The binder, a nanobody, covers a patch of a MarR-family DNA-binding transcriptional regulator where strands, their neighbouring loops and parts of helices come together. This surface mixes aromatic and aliphatic side chains with charged ones.

Target sequence: MTDQSTCTEDLNDLPEADERLARLVRLAARGFNRSLQMRLATQNVTFGQWIFFRILWQEDGLSQRELSDRAHLTEPTAHSALTKMEELGYIVRRNIEGNRRRQHAFLTERGWQLRGLLEPLAIEANEVAVEGLTKDEQINLKRSLAKMIRNLEQDEKDAVRRGIRVPPTKGMGV

Starting binder sequence: DVQLQESGGGLVQAGGSLRLSCAASGSISLAFQSGWWRQAPGKEREFVARIVFGDDIKLADSVKGRFTISIDSAENTLALQMNRLKPEDTAVYYCFAVRDDAYWGQGTQVTVSS

Computed backbone of the complex, before any changes:
């Protein structure tokens, strides 16, 4: 009974075809992270450090709490990572004049110079992951993922409105 | 010792312009990363503009199209050209520079009357 006009069995020959989308997304995310981590290691940069670099290259001078929130890390975890980055000379943490209770992280020259070395590695990891996908497939995938992200964000908002306990977000940031 | 010194603040009518300047003393270089933050009365200090490597510029959304940041590497001075000023631009403007450490000026007052 194979229907050749659908060819869905050929497209679904992959061992992952019967997995729920959530599991496939998690597996892909793990693969992206590992591919990037392998590349970052050649520059002695950890994935955690990479997350803070991305944030700071876009907006420098953020507080540790702002960095923790954007990275989706607990404050102690963010503090530990930022301390290591300061020891390595990638950032400095200083109070902004007029606010002595809150330190802000600023990229040093070395931290900014790494942008030219590290961003191409992230681009390369992404290019490896999408090899064999057409441009249309990549566009459709991005569109589908964006819809799923919005649906899941709405689900959490609805849960909060109903008083359902929402677990704190703990994980690697974006 | 004053390591960064702002100048050029003052009182201006809405729609007017001001040019702020920041001079660095000693071994502090403005050519790597430098910029401007501001603090309005009763508010936290907020980012305005910065320049990295002399050509990578970022401006806060609230000032895009109105403010221009530039560096004179020969004079080791940083400038902020502020055009079409609004009352909400009223603040103390602080120069900053970062390389291996972060440095802040003492600020210059900008007041925009309606």
């Amino acid at each position: 009974m194979t229907d050749q006009s659908t060819c869905t069995e050929d497209l679904n020959d992959l061992p992952e075809a019967d997995e729920r989308l959530a599991r496939l997304v998690r597996l892909a995310a793990r693969g992206f992270n590992r591919s990037l981590q392998m590349r970052l290691a050649t520059q002695n940069v950890t994935f955690g450090q990479w997350i803070f670099f991305r944030i700071l290259w876009q907006e420098d001078g953020l507080s540790q709490r702002e960095l923790s929130d954007r990275a989706h890390l607990t404050e102690p975890t963010a503090h530990s990572a930022l301390t290591k980055m300061e020891e390595l000379g990638y950032i400095v943490r200083r109070n902004i004049e007029g606010n002595r209770r809150r330190q802000h992280a600023f990229l040093t020259e070395r931290g900014w110079q790494l942008r030219g070395l590290l961003e191409p590695l992230a681009i390369e990891a992404n290019e490896v992951a999408v090899e064999g996908l057409t441009k249309d497939e990549q566009i459709n995938l991005k569109r589908s993922l964006a819809k799923m992200i919005r649906n899941l964000e709405q689900d959490e908002k609805d849960a909060v409105r109903r008083g359902i306990r929402v677990p704190p977000t703990k994980g690697m940031g974006v | 010792d004053v390591q960064l010194q702002e100048s050029g603040g003052g009182l201006v009518q809405a729609g007017g312009s001001l040019r702020l300047s920041c001079a660095a003393s000693g071994s502090i270089s403005l050519a790597f990363q430098s910029g401007w933050w501001r603090q309005a009365p009763g508010k936290e200090r907020e980012f305005v503009a910065r320049i990295v490597f002399g050509d990578d510029i970022k401006l806060a959304d609230s000032v895009k199209g109105r403010f221009t940041i530039s560096i004179d590497s020969a004079e080791n001075t940083l400038a902020l050209q502020m055009n079409r000023l609004k009352p909400e631009d009223t603040a103390v403007y602080y120069c900053f520079a970062v390389r291996d450490d972060a440095y802040w000026g003492q600020g210059t007052q900008v007041t925009v009357s309606s």

Residues are numbered sequentially along each chain, without an antibody numbering scheme. All structures are computer models, and every effect on binding is predicted from them rather than measured. Each trial mutates the parent sequence, meaning the best design so far, and is compared with it.

## Trial 1: R99→K

R99→K, in CDR3, leaves predicted binding about the same. Like arginine, lysine lies against target E109, forms a salt bridge with it and shares a backbone-to-backbone hydrogen bond with it. Either long, positive side chain seems to suit this glutamate. The parent sequence keeps R99.

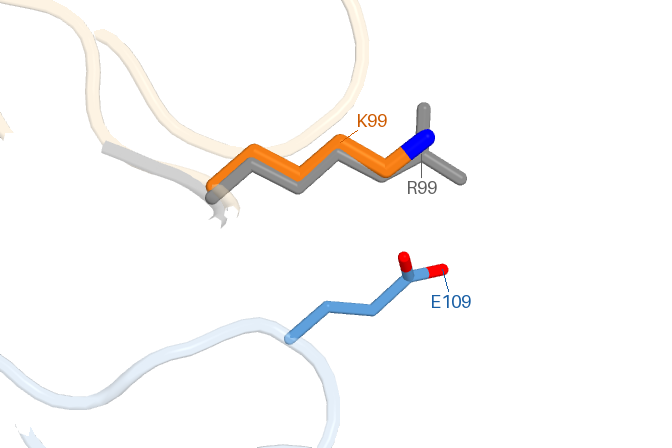
Binder R99→K beside target E109, with the old side chain in gray, the new one in orange and the target in blue. The close-ups each come from a single predicted structure, whose polar contacts are dashed; the text goes by what most predictions agree on, which may be fewer bonds.

## Trial 2: F53→Y/D101→N

F53→Y/D101→N is predicted to weaken binding greatly. In the parent sequence, F53 of CDR2 rests on target W112 and Q113, while D101 of CDR3 pairs with target R94. The variant cannot be placed reliably on the target. Asparagine removes the charge needed for the salt bridge, and tyrosine adds a hydroxyl to a packing ring; either could be responsible. Neither is kept.

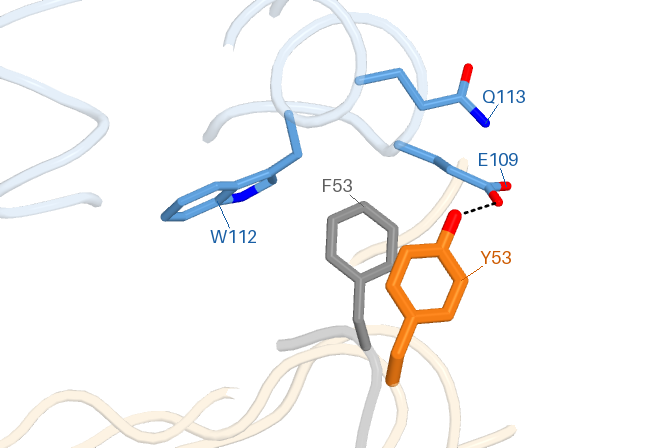
Binder F53→Y with target E109, W112 and Q113.

## Trial 3: F32→L/D56→E/R99→L

With F32→L/D56→E/R99→L, the design comes out far behind in the prediction and is dropped. Binder F32, in CDR1, originally sits against target T108, E109 and W112, while binder D56 (CDR2) and R99 form salt bridges with target R115 and E109, respectively. The mutations remove a ring, lengthen an acid and erase a positive charge. No dependable pose emerges to suggest which matters most.

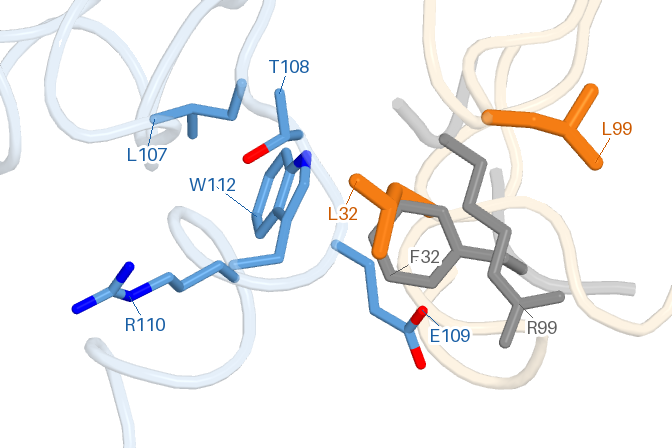
Binder F32→L/R99→L, overlaid on the parent's pose, near target T108, E109 and W112.

## Trial 4: D56→S/K58→F/D100→G

The D56→S/K58→F/D100→G variant is a much poorer predicted binder. Serine cannot reproduce the salt bridge to target R115, and phenylalanine lacks the amine of CDR2's K58, which hydrogen-bonds to the backbone of target Q58. Binder D100 only grazes target V92 and T108, though glycine might loosen CDR3. These explanations are tentative because the variant's placement is uncertain. The parent sequence stands.

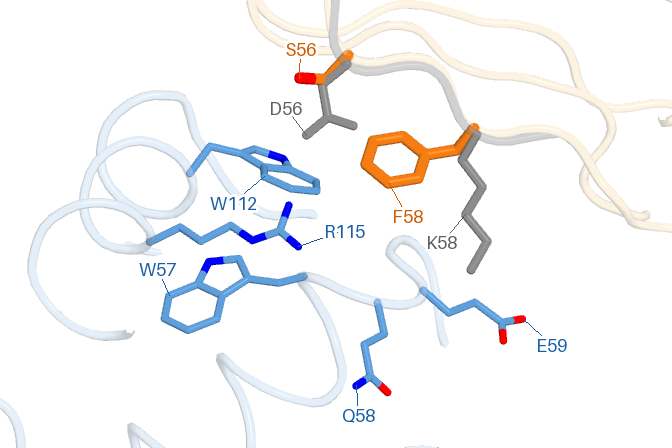
Binder D56→S/K58→F, overlaid on the parent's pose, near target Q58, W112 and R115.

## Trial 5: V98→S

V98→S is predicted to diminish binding. The CDR3 valine leans on target F106, whereas the serine variant has no well-defined position on the target. A small polar side chain is probably a poor substitute for a branched hydrocarbon beside this ring, and valine stays.

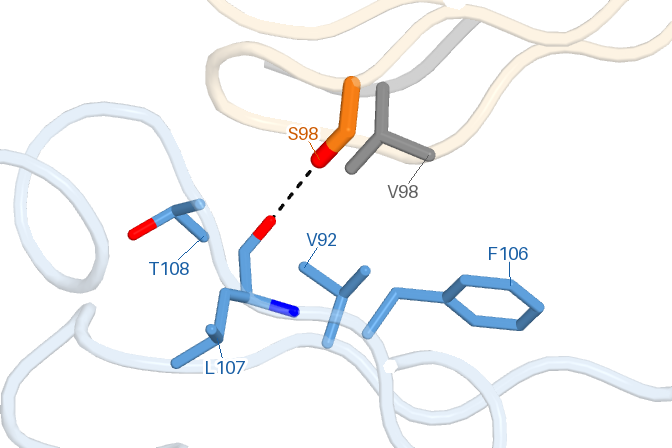
Binder V98→S with target V92, F106, L107 and T108.

## Trial 6: V52→I/D56→I

The CDR2 pair V52→I/D56→I comes out behind in the prediction. Binder V52 contacts target W112, where isoleucine's extra carbon might crowd the fit. Isoleucine at binder position 56 offers target R115 no opposite charge. The model gives no trustworthy pose, the effects cannot be separated, and both mutations are discarded.

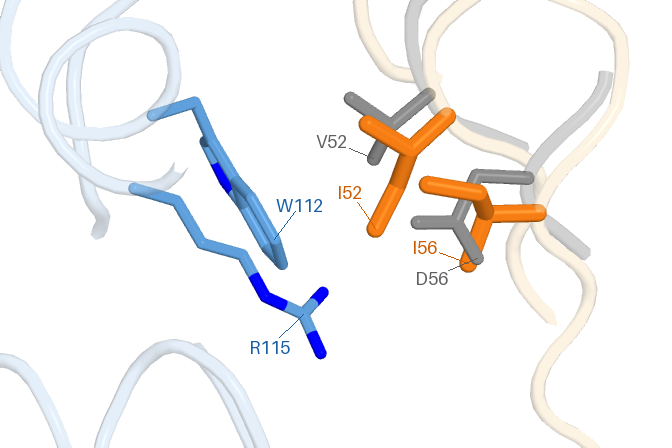
Binder V52→I/D56→I with target W112 and R115.

## Trial 7: A31→G/A102→V

A31→G/A102→V is predicted to boost binding substantially. In CDR3, A102 lies against target R94; valine keeps that contact and also reaches target F106. In the binder's framework, E44 now touches target N99 and R45 gains a backbone hydrogen bond to it, although W104 loses contact with target F106.

Binder position 31, in CDR1, has no lasting contact before or after. Fuller hydrophobic packing by valine is therefore the likelier explanation, but glycine could contribute through loop shape. Both mutations enter the parent sequence.

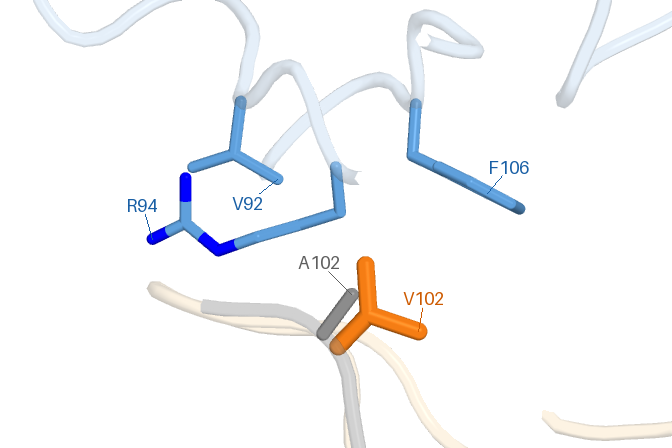
Binder A102→V with target V92, R94 and F106.

## Trial 8: V98→A

V98→A makes a poorer predicted binder. Alanine loses valine's contact with target F106 and finds no steady replacement, and binder E44 and R45 let go of target N99. As with serine, the shorter side chain seems unable to fill the space by the ring. The parent sequence is unchanged.

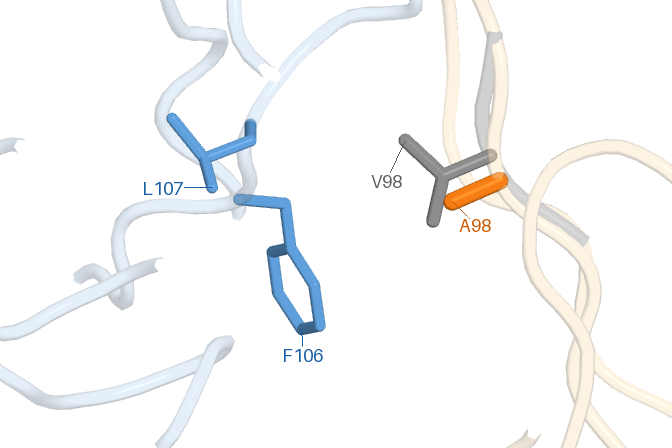
Binder V98→A with target F106 and L107.

## Trial 9: R50→G/V52→F/D100→P

R50→G/V52→F/D100→P is predicted to weaken binding sharply and is set aside. Binder R50 and V52, in CDR2, both rest on target W112, and R50 also hydrogen-bonds to the backbone of target W57. Glycine strips away that arginine side chain, phenylalanine may be too bulky beside the tryptophan, and proline constrains CDR3 where D100 merely brushes target V92. Any of these could explain why the variant fails to settle into a reliable pose.

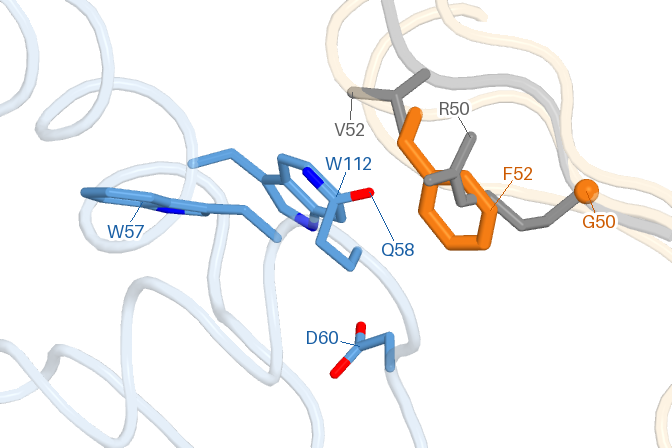
Binder R50→G/V52→F, overlaid on the parent's pose, near target W57, Q58, D60 and W112.

## Trial 10: K58→R/D101→E/V102→R

The prediction puts K58→R/D101→E/V102→R far behind. Binder K58 has only a glancing contact with target Q58 in this parent, but D101 forms a salt bridge with target R94, and V102 nestles against target R94 and F106. Glutamate may shift the bridge's geometry, while arginine in place of valine could repel target R94. The new contacts cannot be modelled with confidence, and no mutation is retained.

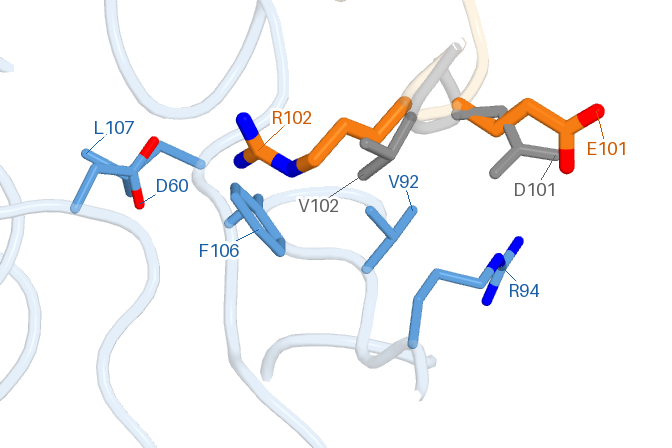
Binder D101→E/V102→R, overlaid on the parent's pose, near target V92, R94 and F106.

## Trial 11: Q33→P/V98→A/D100→S

Q33→P/V98→A/D100→S is predicted to strengthen binding. In CDR1, proline gives up glutamine's hydrogen bond to target D60 but stays against target W112. Binder A98 loses target F106 and only skims L107, while S100 lightly touches target V92 and T108. Elsewhere, binder F32 gains contact with target Q113, V102 reaches target V92, and K58 hydrogen-bonds to the backbone of target Q58 again.

Since V98→A alone is unfavourable, its effect appears to depend on its companions. A stiffer CDR1 or a less acidic CDR3 may let the binder seat differently, but neither is tested alone. All three mutations are carried forward.

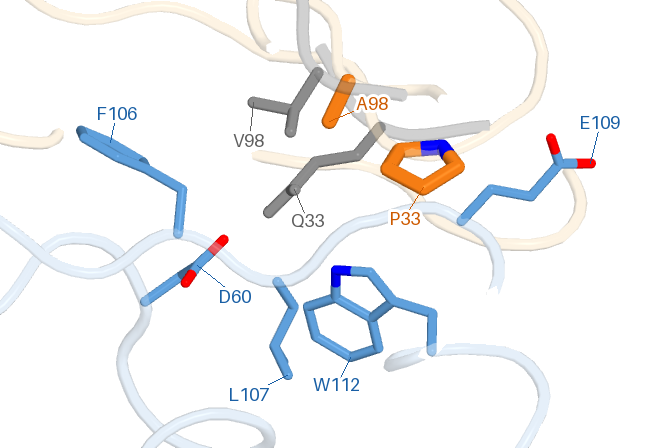
Binder Q33→P/V98→A with target D60, F106, L107 and W112.

## Trial 12: I57→T

I57→T finishes about level with the parent sequence in the prediction. Neither side chain at this CDR2 position makes a persistent contact with the target, which probably explains why the added polarity matters so little. The binder keeps I57.

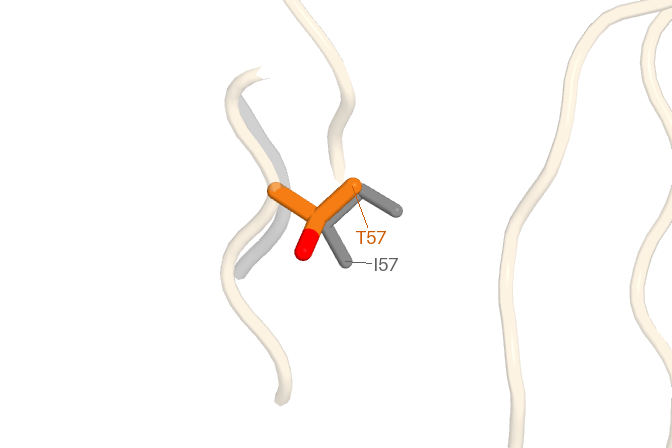
Binder I57→T, with no target residue close enough to draw.

## Trial 13: P33→N/A98→V/V102→L

P33→N/A98→V/V102→L yields a poorer predicted binder. Binder N33 stays on target W112 and hydrogen-bonds to target D60, V98 returns to target F106, and R45 gains contact with target E97. Binder R50 also escapes the nearby like charge of target R115.

Against these apparent gains, binder L102 keeps target F106 but trades V92 for R94, and binder W104 comes off target F106. Leucine's bulk or the loss of proline's rigidity may outweigh the added contacts. The parent sequence stays.

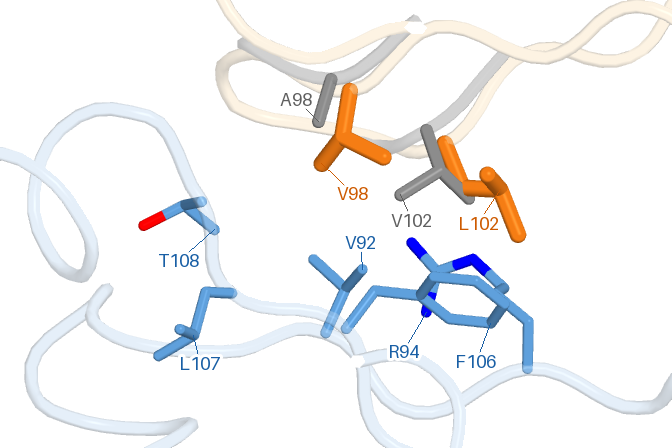
Binder A98→V/V102→L with target V92, R94 and F106.

## Trial 14: P33→N/V102→L

P33→N/V102→L is predicted to diminish binding greatly and is not adopted. Binder N33 touches target W112 but makes no hydrogen bond to D60, and L102 again swaps target V92 for R94. Binder F32, R50 and W104 lose their contacts with target Q113, W112 and F106, respectively.

Only binder position 98 distinguishes this variant from the previous one, so valine there seems to soften the loss, perhaps by covering target F106. The separate roles of asparagine and leucine remain unresolved.

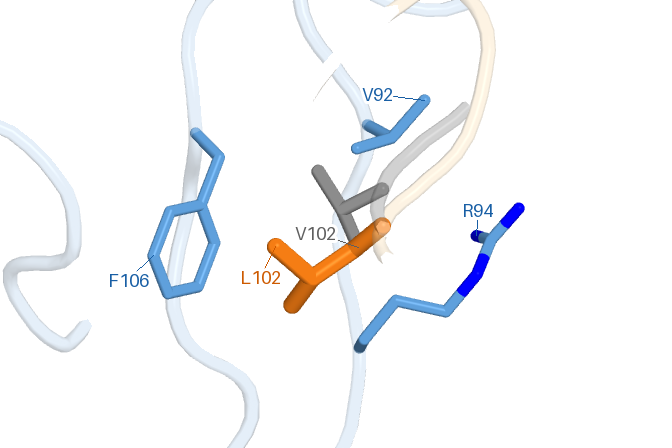
Binder V102→L with target V92, R94 and F106.

## Trial 15: I28→T

I28→T comes out ahead in the prediction and joins the parent sequence. This CDR1 position has no stable target contact with either side chain, and binder F32 loses its contacts with target E109 and Q113. The contacts do not explain the gain.

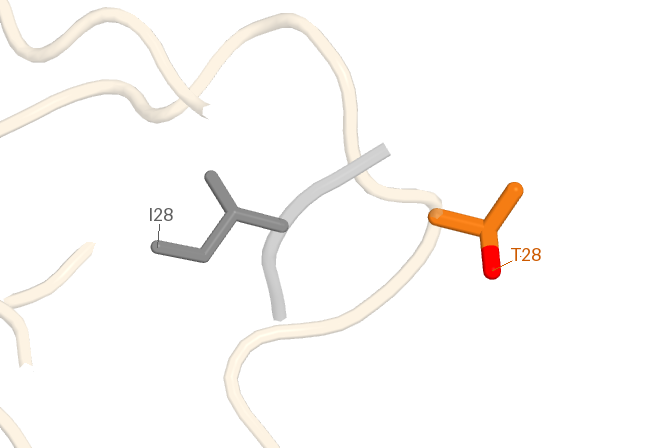
Binder I28→T, with the old binder overlaid on the new pose and no target residue close enough to draw.

## What the predictions favor

The best design comes from trial 15 and carries I28→T/A31→G/Q33→P/V98→A/D100→S/A102→V. It is a far better predicted binder than the start, with a confidently modelled interface.

Final binder sequence: DVQLQESGGGLVQAGGSLRLSCAASGSTSLGFPSGWWRQAPGKEREFVARIVFGDDIKLADSVKGRFTISIDSAENTLALQMNRLKPEDTAVYYCFAARSDVYWGQGTQVTVSS

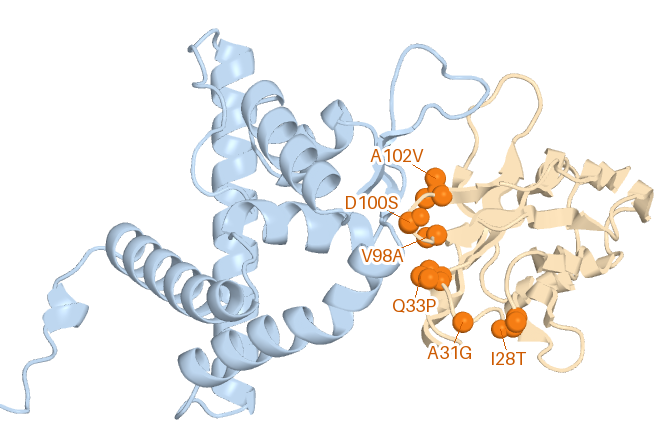
The whole final complex, with the target in pale blue, the binder in pale orange and side chains that differ from the start as orange spheres.

The predictions favor close packing around the target's aromatic W112 and F106. Binder P33, R50, V52 and F53 surround the tryptophan, while W37, F96, V102 and W104 cover the phenylalanine. A compact, branched hydrophobic residue looks best at binder position 102, although it is never mutated alone. Position 98 depends on context: valine beats serine and alanine as single changes, yet alanine is accommodated alongside P33 and S100.

Around this packing, the favored designs match the target's polar groups. Binder D56 pairs with target R115, D101 with target R94, and arginine or lysine at 99 with target E109, while K58 hydrogen-bonds to the backbone of target Q58.

Every variant replacing binder V52, D56 or D101 falls behind in the prediction, though always with other mutations present. The predictions thus argue against neutralizing or lengthening these acids, adding bulk at binder position 52, and going larger than valine or introducing positive charge at binder position 102.